Side-chain replacements in a nanobody against a Chromatiaceae polyketide cyclase

The target is a Chromatiaceae protein of the polyketide cyclase / dehydrase and lipid transport family, possibly a single domain of it. All structures and binding verdicts here come from computation rather than measurement.

Target sequence: MIKAQASTLIRRPPAPVFEFVADNFHRNYPRWSPEVKQFQVLSEGAIRTGWRARQVRVDVGRRTEATFRVSGYEPGRRLSFEGISRPFRVDYRFEPVHHHTRVTFTFELPRLELMWRPFERLIRATVQDSAERLVQNVKRLAEAELPAPDLRSPSGDALD

Starting nanobody: DVQLVESGGGLVQPGGSLRLSCAASGDTFSSYIMGWYRQAPGKQRELVATISGKGYTDYADSVKGRFTISRDNAKNTVYLQMNSLRPEDTAVYYCNALLLFGLVNFEMYWGQGTLVTVSS

Structure prediction before any mutation:
């Protein structure tokens, strides 16, 4: 199994970040993964466990297709996917840090085909590099698009 | 496709140094993870070192502290600086490139190899 994980601090409140990344995934995913050239929603209604989509990617001139489903959805906290046509798992986790959000992205290939096993170390480095790029792209977009937290009005001394 | 051509192999005395080069042809060199493998006679090919597009490196324990991998993305070239060479470093050294695409797909390319002989 190949697993890569990357985290970043997004200087925006958790609810808007979760909405941007998770609830609006169908709109925004191609923006932090520009390799995605087509994205087709295959389920009706809002994103929830069992929601399905299809993507077409072009990576360094190579066109591929993948169908996947939401495997976990925890409002405000977590969105996860698993591949249908190709084996992979993806997890986005959202944790509050004061008025900001730590986003943790996890990518897993549960099985490597036998021909690739001697190269696992190289493959792991490649996947880790991609995970780190992804979280930085999410950070840049979220910080450009979402309003900064309002720290100047604690007049009710909100205990949130 | 990418084509990889190694150079810099040769005969060297124990304790000596060599620098291997691997020139890559093709677009988007910075998208590949580059590596060096080696194969001694009668043995399996083994990983020596890897370097990511961003320059992060990793080494086999047997070469750590003696070998240094580096890359020059402007010249589409990866290097292996080999110091304090030992007879057990004798092998054909292969340059390797890996591309991940479409989330789960891999393409791998190999050079022809360059022979390094460490003997008195």
């Amino acid at each position: 199994m190949i697993k890569a994980q990357a985290s970043t601090l997004i200087r925006r409140p958790p609810a808007p970040v979760f909405e941007f990344v998770a609830d609006n995934f169908h709109r925004n995913y191609p923006r932090w993964s520009p390799e995605v050239k087509q994205f087709q929603v295959l389920s009706e209604g809002a994103i929830r466990t069992g929601w399905r989509a299809r993507q077409v990617r072009v990576d360094v001139g190579r066109r591929t297709e993948a169908t996947f489903r939401v495997s976990g959805y925890e409002p405000g906290r977590r969105l996860s996917f698993e591949g249908i046509s190709r084996p992979f798992r993806v997890d986005y986790r959202f944790e509050p840090v004061h008025h900001h959000t730590r986003v943790t992205f996890t990518f897993e290939l549960p099985r490597l085909e036998l021909m690739w096993r001697p190269f696992e170390r190289l493959i792991r480095a490649t996947v880790q590099d991609s995970a780190e790029r992804l979280v930085q792209n999410v950070k840049r977009l979220a910080e450009a698009e979402l309003p900064a937290p309002d720290l100047r009005s604690p007049s009710g001394d909100a205990l949130d | 496709d990418v084509q990889l051509v190694e150079s810099g192999g040769g005969l060297v005395q124990p304790g000596g140094s060599l620098r291997l080069s691997c020139a890559a042809s093709g677009d988007t060199f910075s998208s590949y993870i580059m590596g060096w493998y080696r194969q001694a006679p009668g043995k399996q090919r083994e990983l020596v070192a890897t370097i990511s597009g961003k320059g992060y490196t990793d080494y086999a324990d047997s070469v750590k502290g003696r070998f240094t991998i580096s890359r020059d993305n402007a010249k589409n070239t990866v290097y292996l600086q080999m110091n304090s060479l030992r007879p057990e470093d004798t092998a054909v050294y292969y340059c390797n490139a890996l591309l991940l695409f479409g989330l789960v797909n891999f393409e791998m390319y190999w050079g022809q190899g360059t022979l390094v002989t460490v003997s008195s």

Residues are numbered sequentially along each chain, without an antibody numbering scheme. The nanobody's CDR3 lies between the target's strands, around Asp59, Arg62 and Phe88, and a helical stretch bearing Leu122, Ile123 and Thr126. CDR1 and CDR2 also reach that stretch, while framework residues meet the target's Phe119 and Arg121. Each trial modifies the template, meaning the best design so far, and is compared with it.

Problem 1. In CDR3, Leu99 packs against the target's Val60 and Arg62, and Leu103 against its Arg57, Phe88 and Phe107. What is the impact of Leu99His with Leu103Val on binding strength?

Solution. Predicted strength decreases, so the template stays. His99 loses the target's Arg62, and Val103 loses its Arg57. Histidine may cover the arginine's hydrocarbon stem less well than leucine, but the two effects cannot be separated.

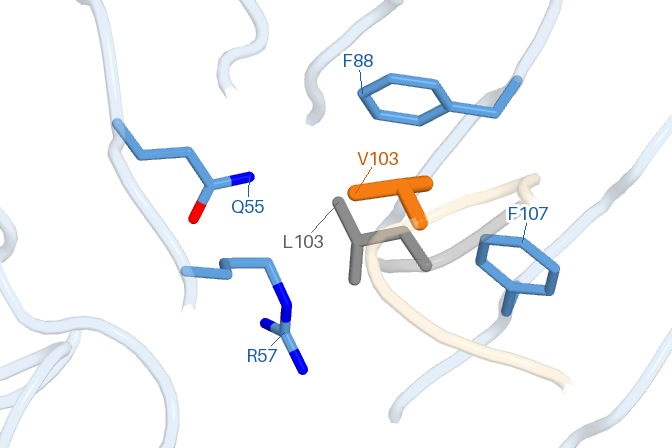
Leu103Val near the target's Arg57, Phe88 and Phe107, with the old side chain gray, the new one orange and target residues blue. These views use one predicted model apiece and draw its polar contacts as dashes; only those that persist from model to model count as bonds in the text.

Problem 2. Val104 in CDR3 rests on the target's Arg86, Phe88 and Leu109. Would you expect Val104Thr to help engagement?

Solution. No, modelled engagement seems unaffected, and the template stands. Threonine keeps the target's Phe88 and Leu109, probably because it shares valine's branched shape, but drops the Arg86 contact.

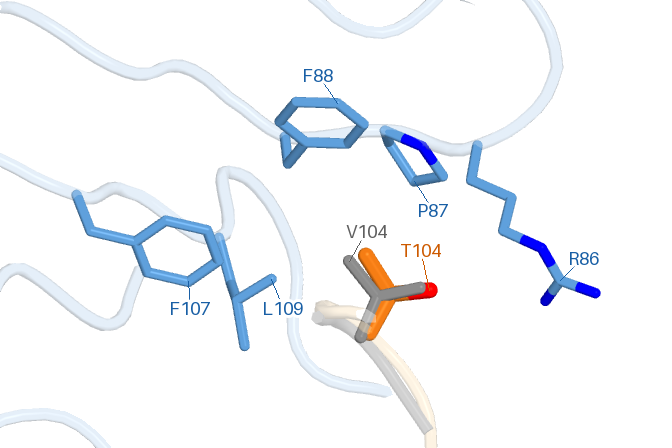
Val104Thr beside the target's Arg86, Phe88 and Leu109.

Problem 3. Ser52 in CDR2 grazes the target's Asp129, and Phe101 in CDR3 lies against its Asp59, Arg62 and Thr64. Does Ser52Ile with Phe101Gly outperform the template?

Solution. No, it is predicted to underperform badly and is discarded. The complex is too uncertain for contacts to be read. Removing the ring and loosening CDR3 could be responsible, as could placing a greasy branch beside a carboxylate.

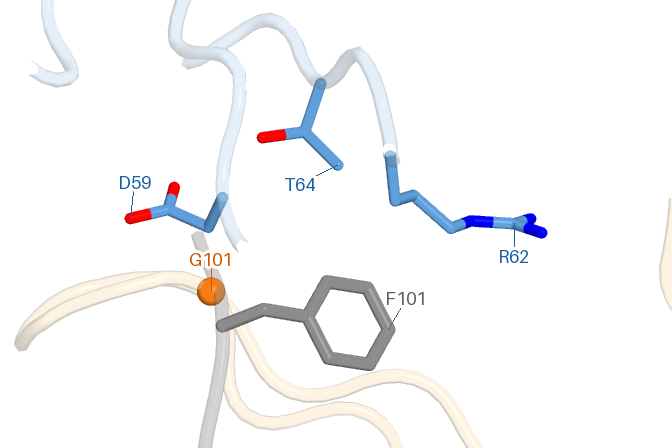
Phe101Gly with the target's Asp59, Arg62 and Thr64.

Problem 4. Ile33 in CDR1 touches the target's Leu122 and Thr126, while the binder's Phe101 covers the target's Asp59, Arg62 and Thr64. Should a variant with Ile33Val and Phe101Tyr bind worse than the template?

Solution. No, it should bind far better, and it becomes the template. Val33 adds the target's Ala125 to its contacts, and Tyr101 keeps phenylalanine's partners. The smaller valine may let the helix sit closer, and tyrosine's hydroxyl may suit its polar surroundings, but neither can be credited alone.

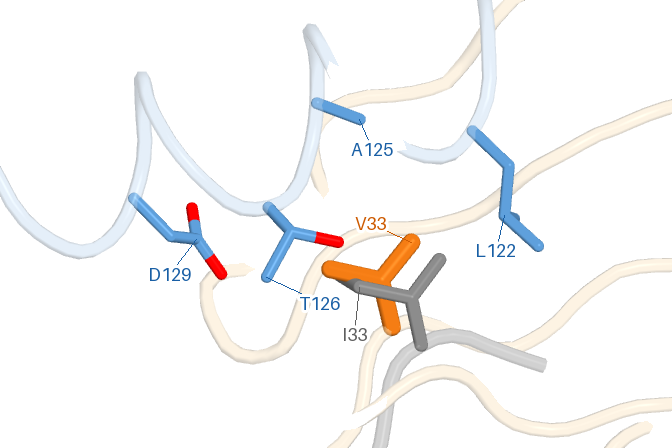
Ile33Val against the target's Leu122, Ala125 and Thr126.

Problem 5. The binder's Leu103 now contacts the target's Arg57 and Phe88. How would binding shift with Leu103Trp?

Solution. It is predicted to weaken, so leucine stays. Tryptophan reaches a different, largely hydrophobic patch of the target, including Phe105, Phe107, Val127 and Leu134. However, the binder's Gly102 loses its backbone hydrogen bond to the target's Asp59, and its Val33 and Val104 also lose some packing. The bulky ring probably displaces the loop.

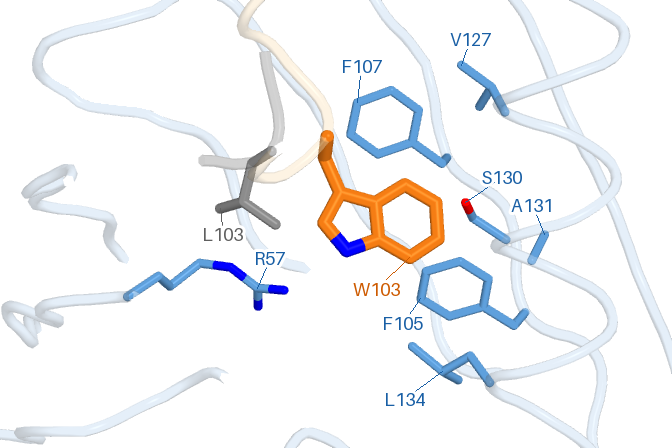
Leu103Trp among the target's Phe105, Phe107, Val127 and Leu134.

Problem 6. Phe106 in CDR3 nestles among the target's Leu109, Trp116 and Ile123. Claim: Phe106Trp makes a better binder. Agree or disagree?

Solution. Disagree; predicted binding is worse, and phenylalanine stays. Tryptophan keeps those partners and adds the target's Leu112, so the contacts do not explain the decline. The larger ring may simply fit awkwardly.

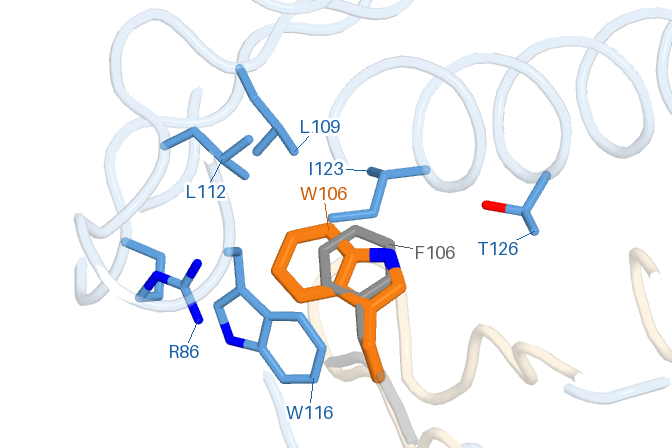
Phe106Trp with the target's Leu109, Leu112, Trp116 and Ile123.

Problem 7. In the current template, the binder's Val104 still touches the target's Arg86, Phe88 and Leu109. What is the impact of Val104Thr here?

Solution. Computed binding strength increases, and Thr104 joins the template. This time all those contacts survive, and a hydroxyl may suit the border between arginine and hydrophobic residues. The same replacement was neutral in trial 2, so its value appears to depend on the surrounding design.

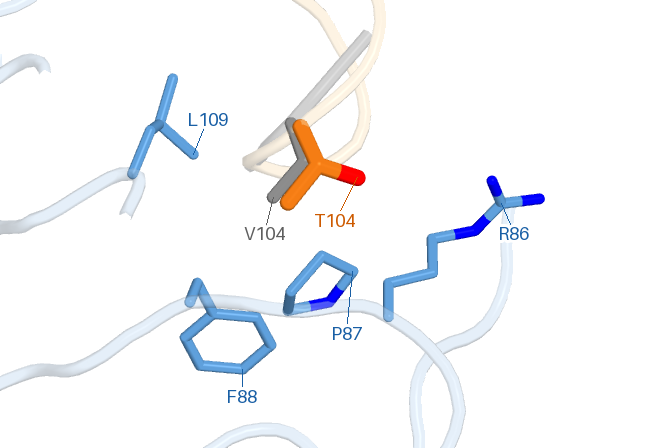
Val104Thr next to the target's Arg86, Pro87, Phe88 and Leu109.

Problem 8. Asn105 in CDR3 only brushes the target's Thr64 and Arg86 in this template. Would you expect Asn105His to help?

Solution. No, predicted engagement is about the same, so asparagine remains. Histidine packs against both residues, and the binder's Thr104 gains a hydrogen bond to the target's Arg86. These additions bring no evident benefit.

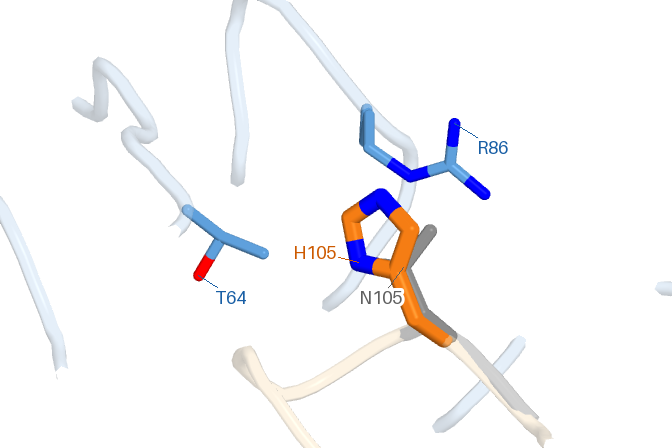
Asn105His near the target's Thr64 and Arg86.

Problem 9. The binder's Leu99 lies on the target's Val60 and Arg62, and Glu107 in CDR3 forms a salt bridge with that arginine. Does Leu99Lys with Glu107Trp outperform the template?

Solution. No, it is expected to underperform and is set aside. Trp107 touches the target's Arg62 but cannot pair with its charge. Lys99 leaves Arg62 and approaches the target's positive Arg133, while CDR2 loses hydrogen bonds to the target's Asp129. Poorer charge matching plausibly outweighs the contacts gained elsewhere.

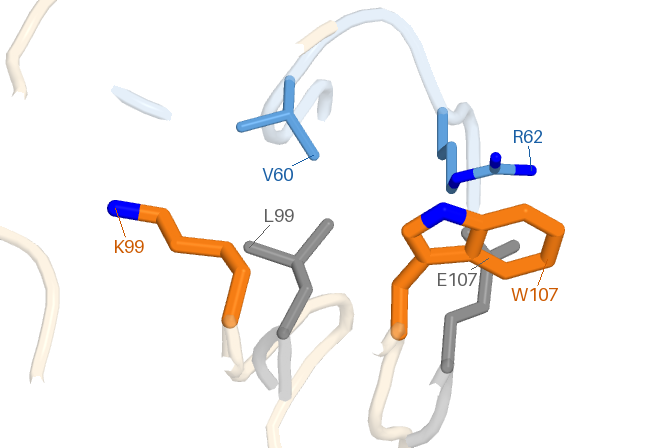
Leu99Lys and Glu107Trp with the target's Val60 and Arg62.

Problem 10. The binder's Val33 meets the target's Leu122, Ala125 and Thr126. Lys54 in CDR2 packs against the target's Asp129 and hydrogen-bonds to it through the backbone. Should Val33Ile with Lys54Tyr bind worse?

Solution. Yes, modelled binding is worse, and the template is kept. Ile33 retains valine's partners, but Tyr54 only skims the target's Asp129 and Arg133, and the binder's Gly53 and position 54 both lose their backbone bonds to Asp129. Either replacement might have nudged CDR2 out of place.

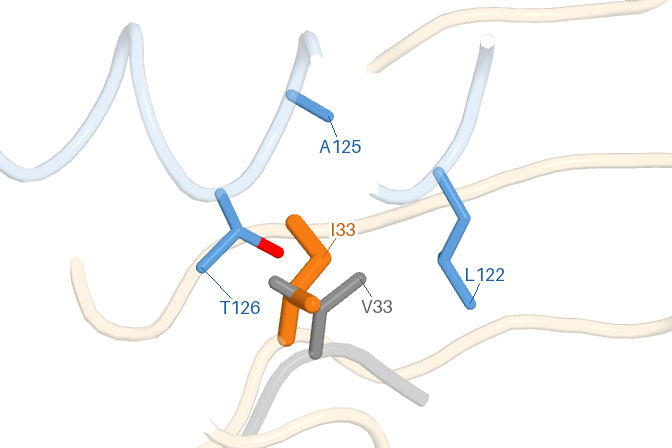
Val33Ile beside the target's Leu122, Ala125 and Thr126.

Problem 11. The binder's Val33 sits on the target's Leu122, Ala125 and Thr126, and its Ser52 now hydrogen-bonds to the target's Asp129. How would binding shift with Val33Leu and Ser52Thr?

Solution. It is predicted to weaken sharply, so neither is adopted. Leu33 keeps only the target's Leu122. Thr52 touches the target's Asp129 without a hydrogen bond, and the backbone bonds from the binder's Gly53 and Lys54 disappear. This region seems to have little room for even conservative enlargements.

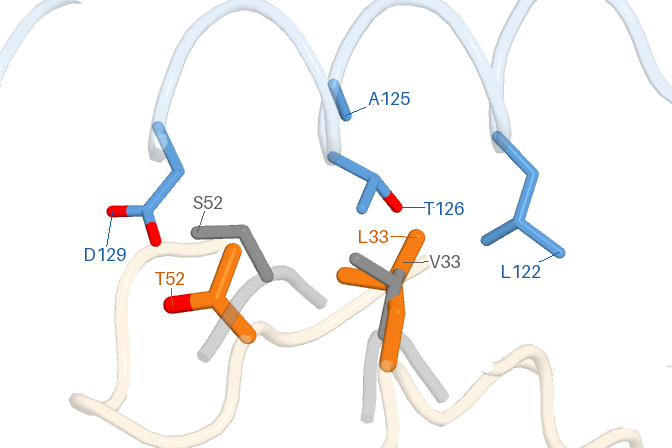
Val33Leu and Ser52Thr along the target's Leu122, Ala125, Thr126 and Asp129.

Problem 12. Met34 in CDR1 makes only glancing contact with the target's Leu122. Claim: Met34Ile makes a better binder. Agree or disagree?

Solution. Disagree; computed binding is worse, and methionine stays. Isoleucine is equally remote from the target, yet the binder's Lys54 loses its hold on the target's Asp129. Position 34 usually points into a nanobody's core, so a branched residue may disturb the loops indirectly.

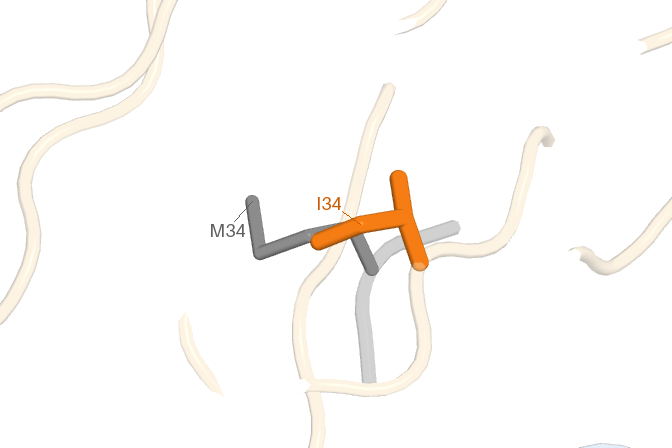
Met34Ile, with no target residue close enough to be drawn.

Problem 13. Leu100 in CDR3 packs against the target's Thr126 and Val127. What is the impact of Leu100Gln?

Solution. Predicted binding strength increases, and Gln100 enters the template. Glutamine trades that packing for a hydrogen bond to the target's Ser130, while the binder's Leu98 picks up the target's Thr126. The amide probably suits this partly polar helix face better than a hydrocarbon does.

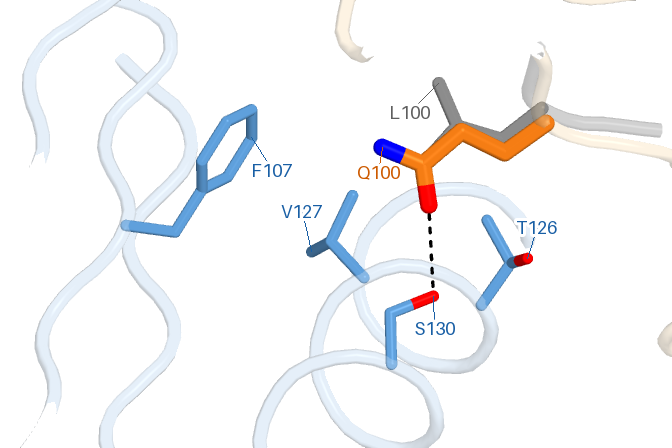
Leu100Gln near the target's Thr126, Val127 and Ser130.

Problem 14. The binder's Tyr101 spans the target's Asp59, Arg62 and Thr64. Would you expect Tyr101Glu to help engagement?

Solution. No, it should hinder engagement greatly, so tyrosine stays. Glutamate loses the target's Thr64 and forms no salt bridge with its Arg62. The binder's Leu99 also leaves that arginine, and its Lys54 leaves the target's Asp129. A broad ring likely supports this arrangement better than an acid beside the target's Asp59.

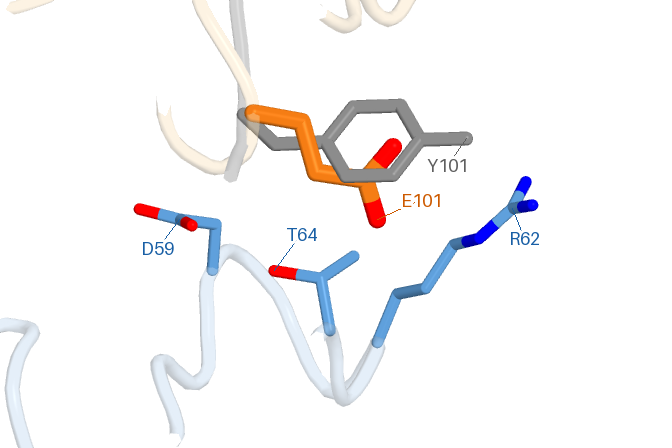
Tyr101Glu against the target's Asp59, Arg62 and Thr64.

Problem 15. Gly102 in CDR3 makes a backbone hydrogen bond to the target's Asp59, and neighboring Leu103 touches the target's Arg57, Phe88 and Phe107. Does Gly102Leu with Leu103Trp outperform the template?

Solution. No, predicted binding is far worse, and the template stands. Leu102 keeps the bond and adds packing on the target's Arg57, Thr64 and Ala66, while Trp103 again reaches toward the target's Phe105. The binder's Thr104 loses the target's Arg86, and its Lys54 loses the bond to Asp129. The combined bulk probably strains the fit.

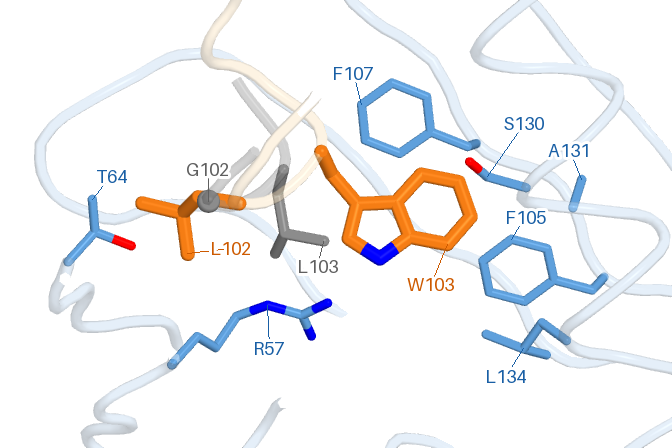
Gly102Leu and Leu103Trp with the target's Arg57, Thr64, Phe105 and Phe107.

Problem 16. The binder's Leu103 still rests on the target's Arg57, Phe88 and Phe107. Should the Leu103Gly variant bind worse than the template?

Solution. No, it should bind about equally, and the template is unchanged. Glycine hardly reaches the target's Arg57 and Phe107, so leucine's packing appears dispensable here. This hints that His99 was the costlier replacement in trial 1, although that template differed.

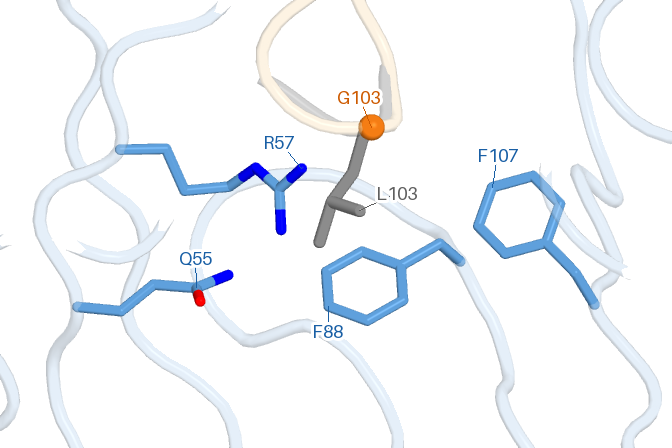
Leu103Gly near the target's Arg57, Phe88 and Phe107.

Problem 17. The binder's Ser52 hydrogen-bonds to the target's Asp129, and its Tyr101 covers the target's Asp59, Arg62 and Thr64. How would binding shift with Ser52Arg and Tyr101Asp?

Solution. It is predicted to weaken greatly, and both are dropped. Arg52 forms salt bridges with the target's Asp129 and Glu132, but the binder's Lys54 loses its contacts there. Asp101 gives up the target's Arg62 and Thr64 and sits near the like-charged Asp59. Trial 14 suggests that an acid here could be enough to explain the decline, leaving arginine's contribution unknown.

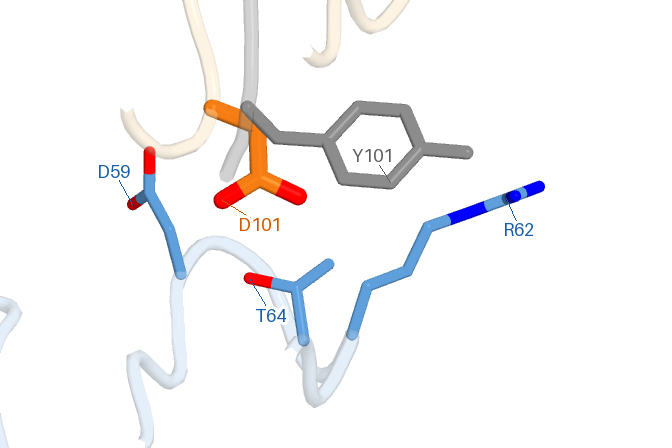
Tyr101Asp with the target's Asp59, Arg62 and Thr64.

The best design overall comes from trial 13 and carries Ile33Val, Leu100Gln, Phe101Tyr and Val104Thr. Its modelled interface is confident, and it is predicted to bind far better than the starting design.

Final nanobody: DVQLVESGGGLVQPGGSLRLSCAASGDTFSSYVMGWYRQAPGKQRELVATISGKGYTDYADSVKGRFTISRDNAKNTVYLQMNSLRPEDTAVYYCNALLQYGLTNFEMYWGQGTLVTVSS

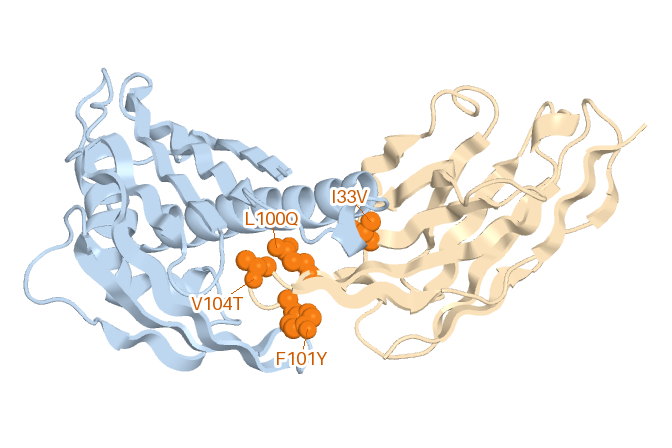
The final complex, with the target pale blue, the binder pale orange and side chains that differ from the start as orange spheres.

Along the target's helix, the predictions favor compact valine at binder position 33 and glutamine at 100, reaching the target's Ser130. They also favor the binder's Ser52, Gly53 and Lys54 hydrogen-bonded to the target's Asp129, an arrangement disturbed in many weaker variants. On the strand side, they favor tyrosine at binder position 101, with Leu99 and Glu107 engaging the target's Arg62 and Gly102 bonded to its Asp59. Threonine suits binder position 104, and phenylalanine suits the hydrophobic site around 106, whereas 103 tolerates glycine and 105 histidine. The framework contacts with the target's Phe119 and Arg121 persist but are untested.

The predictions disfavor acids at binder position 101, tryptophan at 103 or 106, and isoleucine at 34. Combined replacements also caution against enlarging 33, 52 or 102, or giving up the salt bridge at 107. Overall, they favor a close fit with well-placed polar groups over added bulk.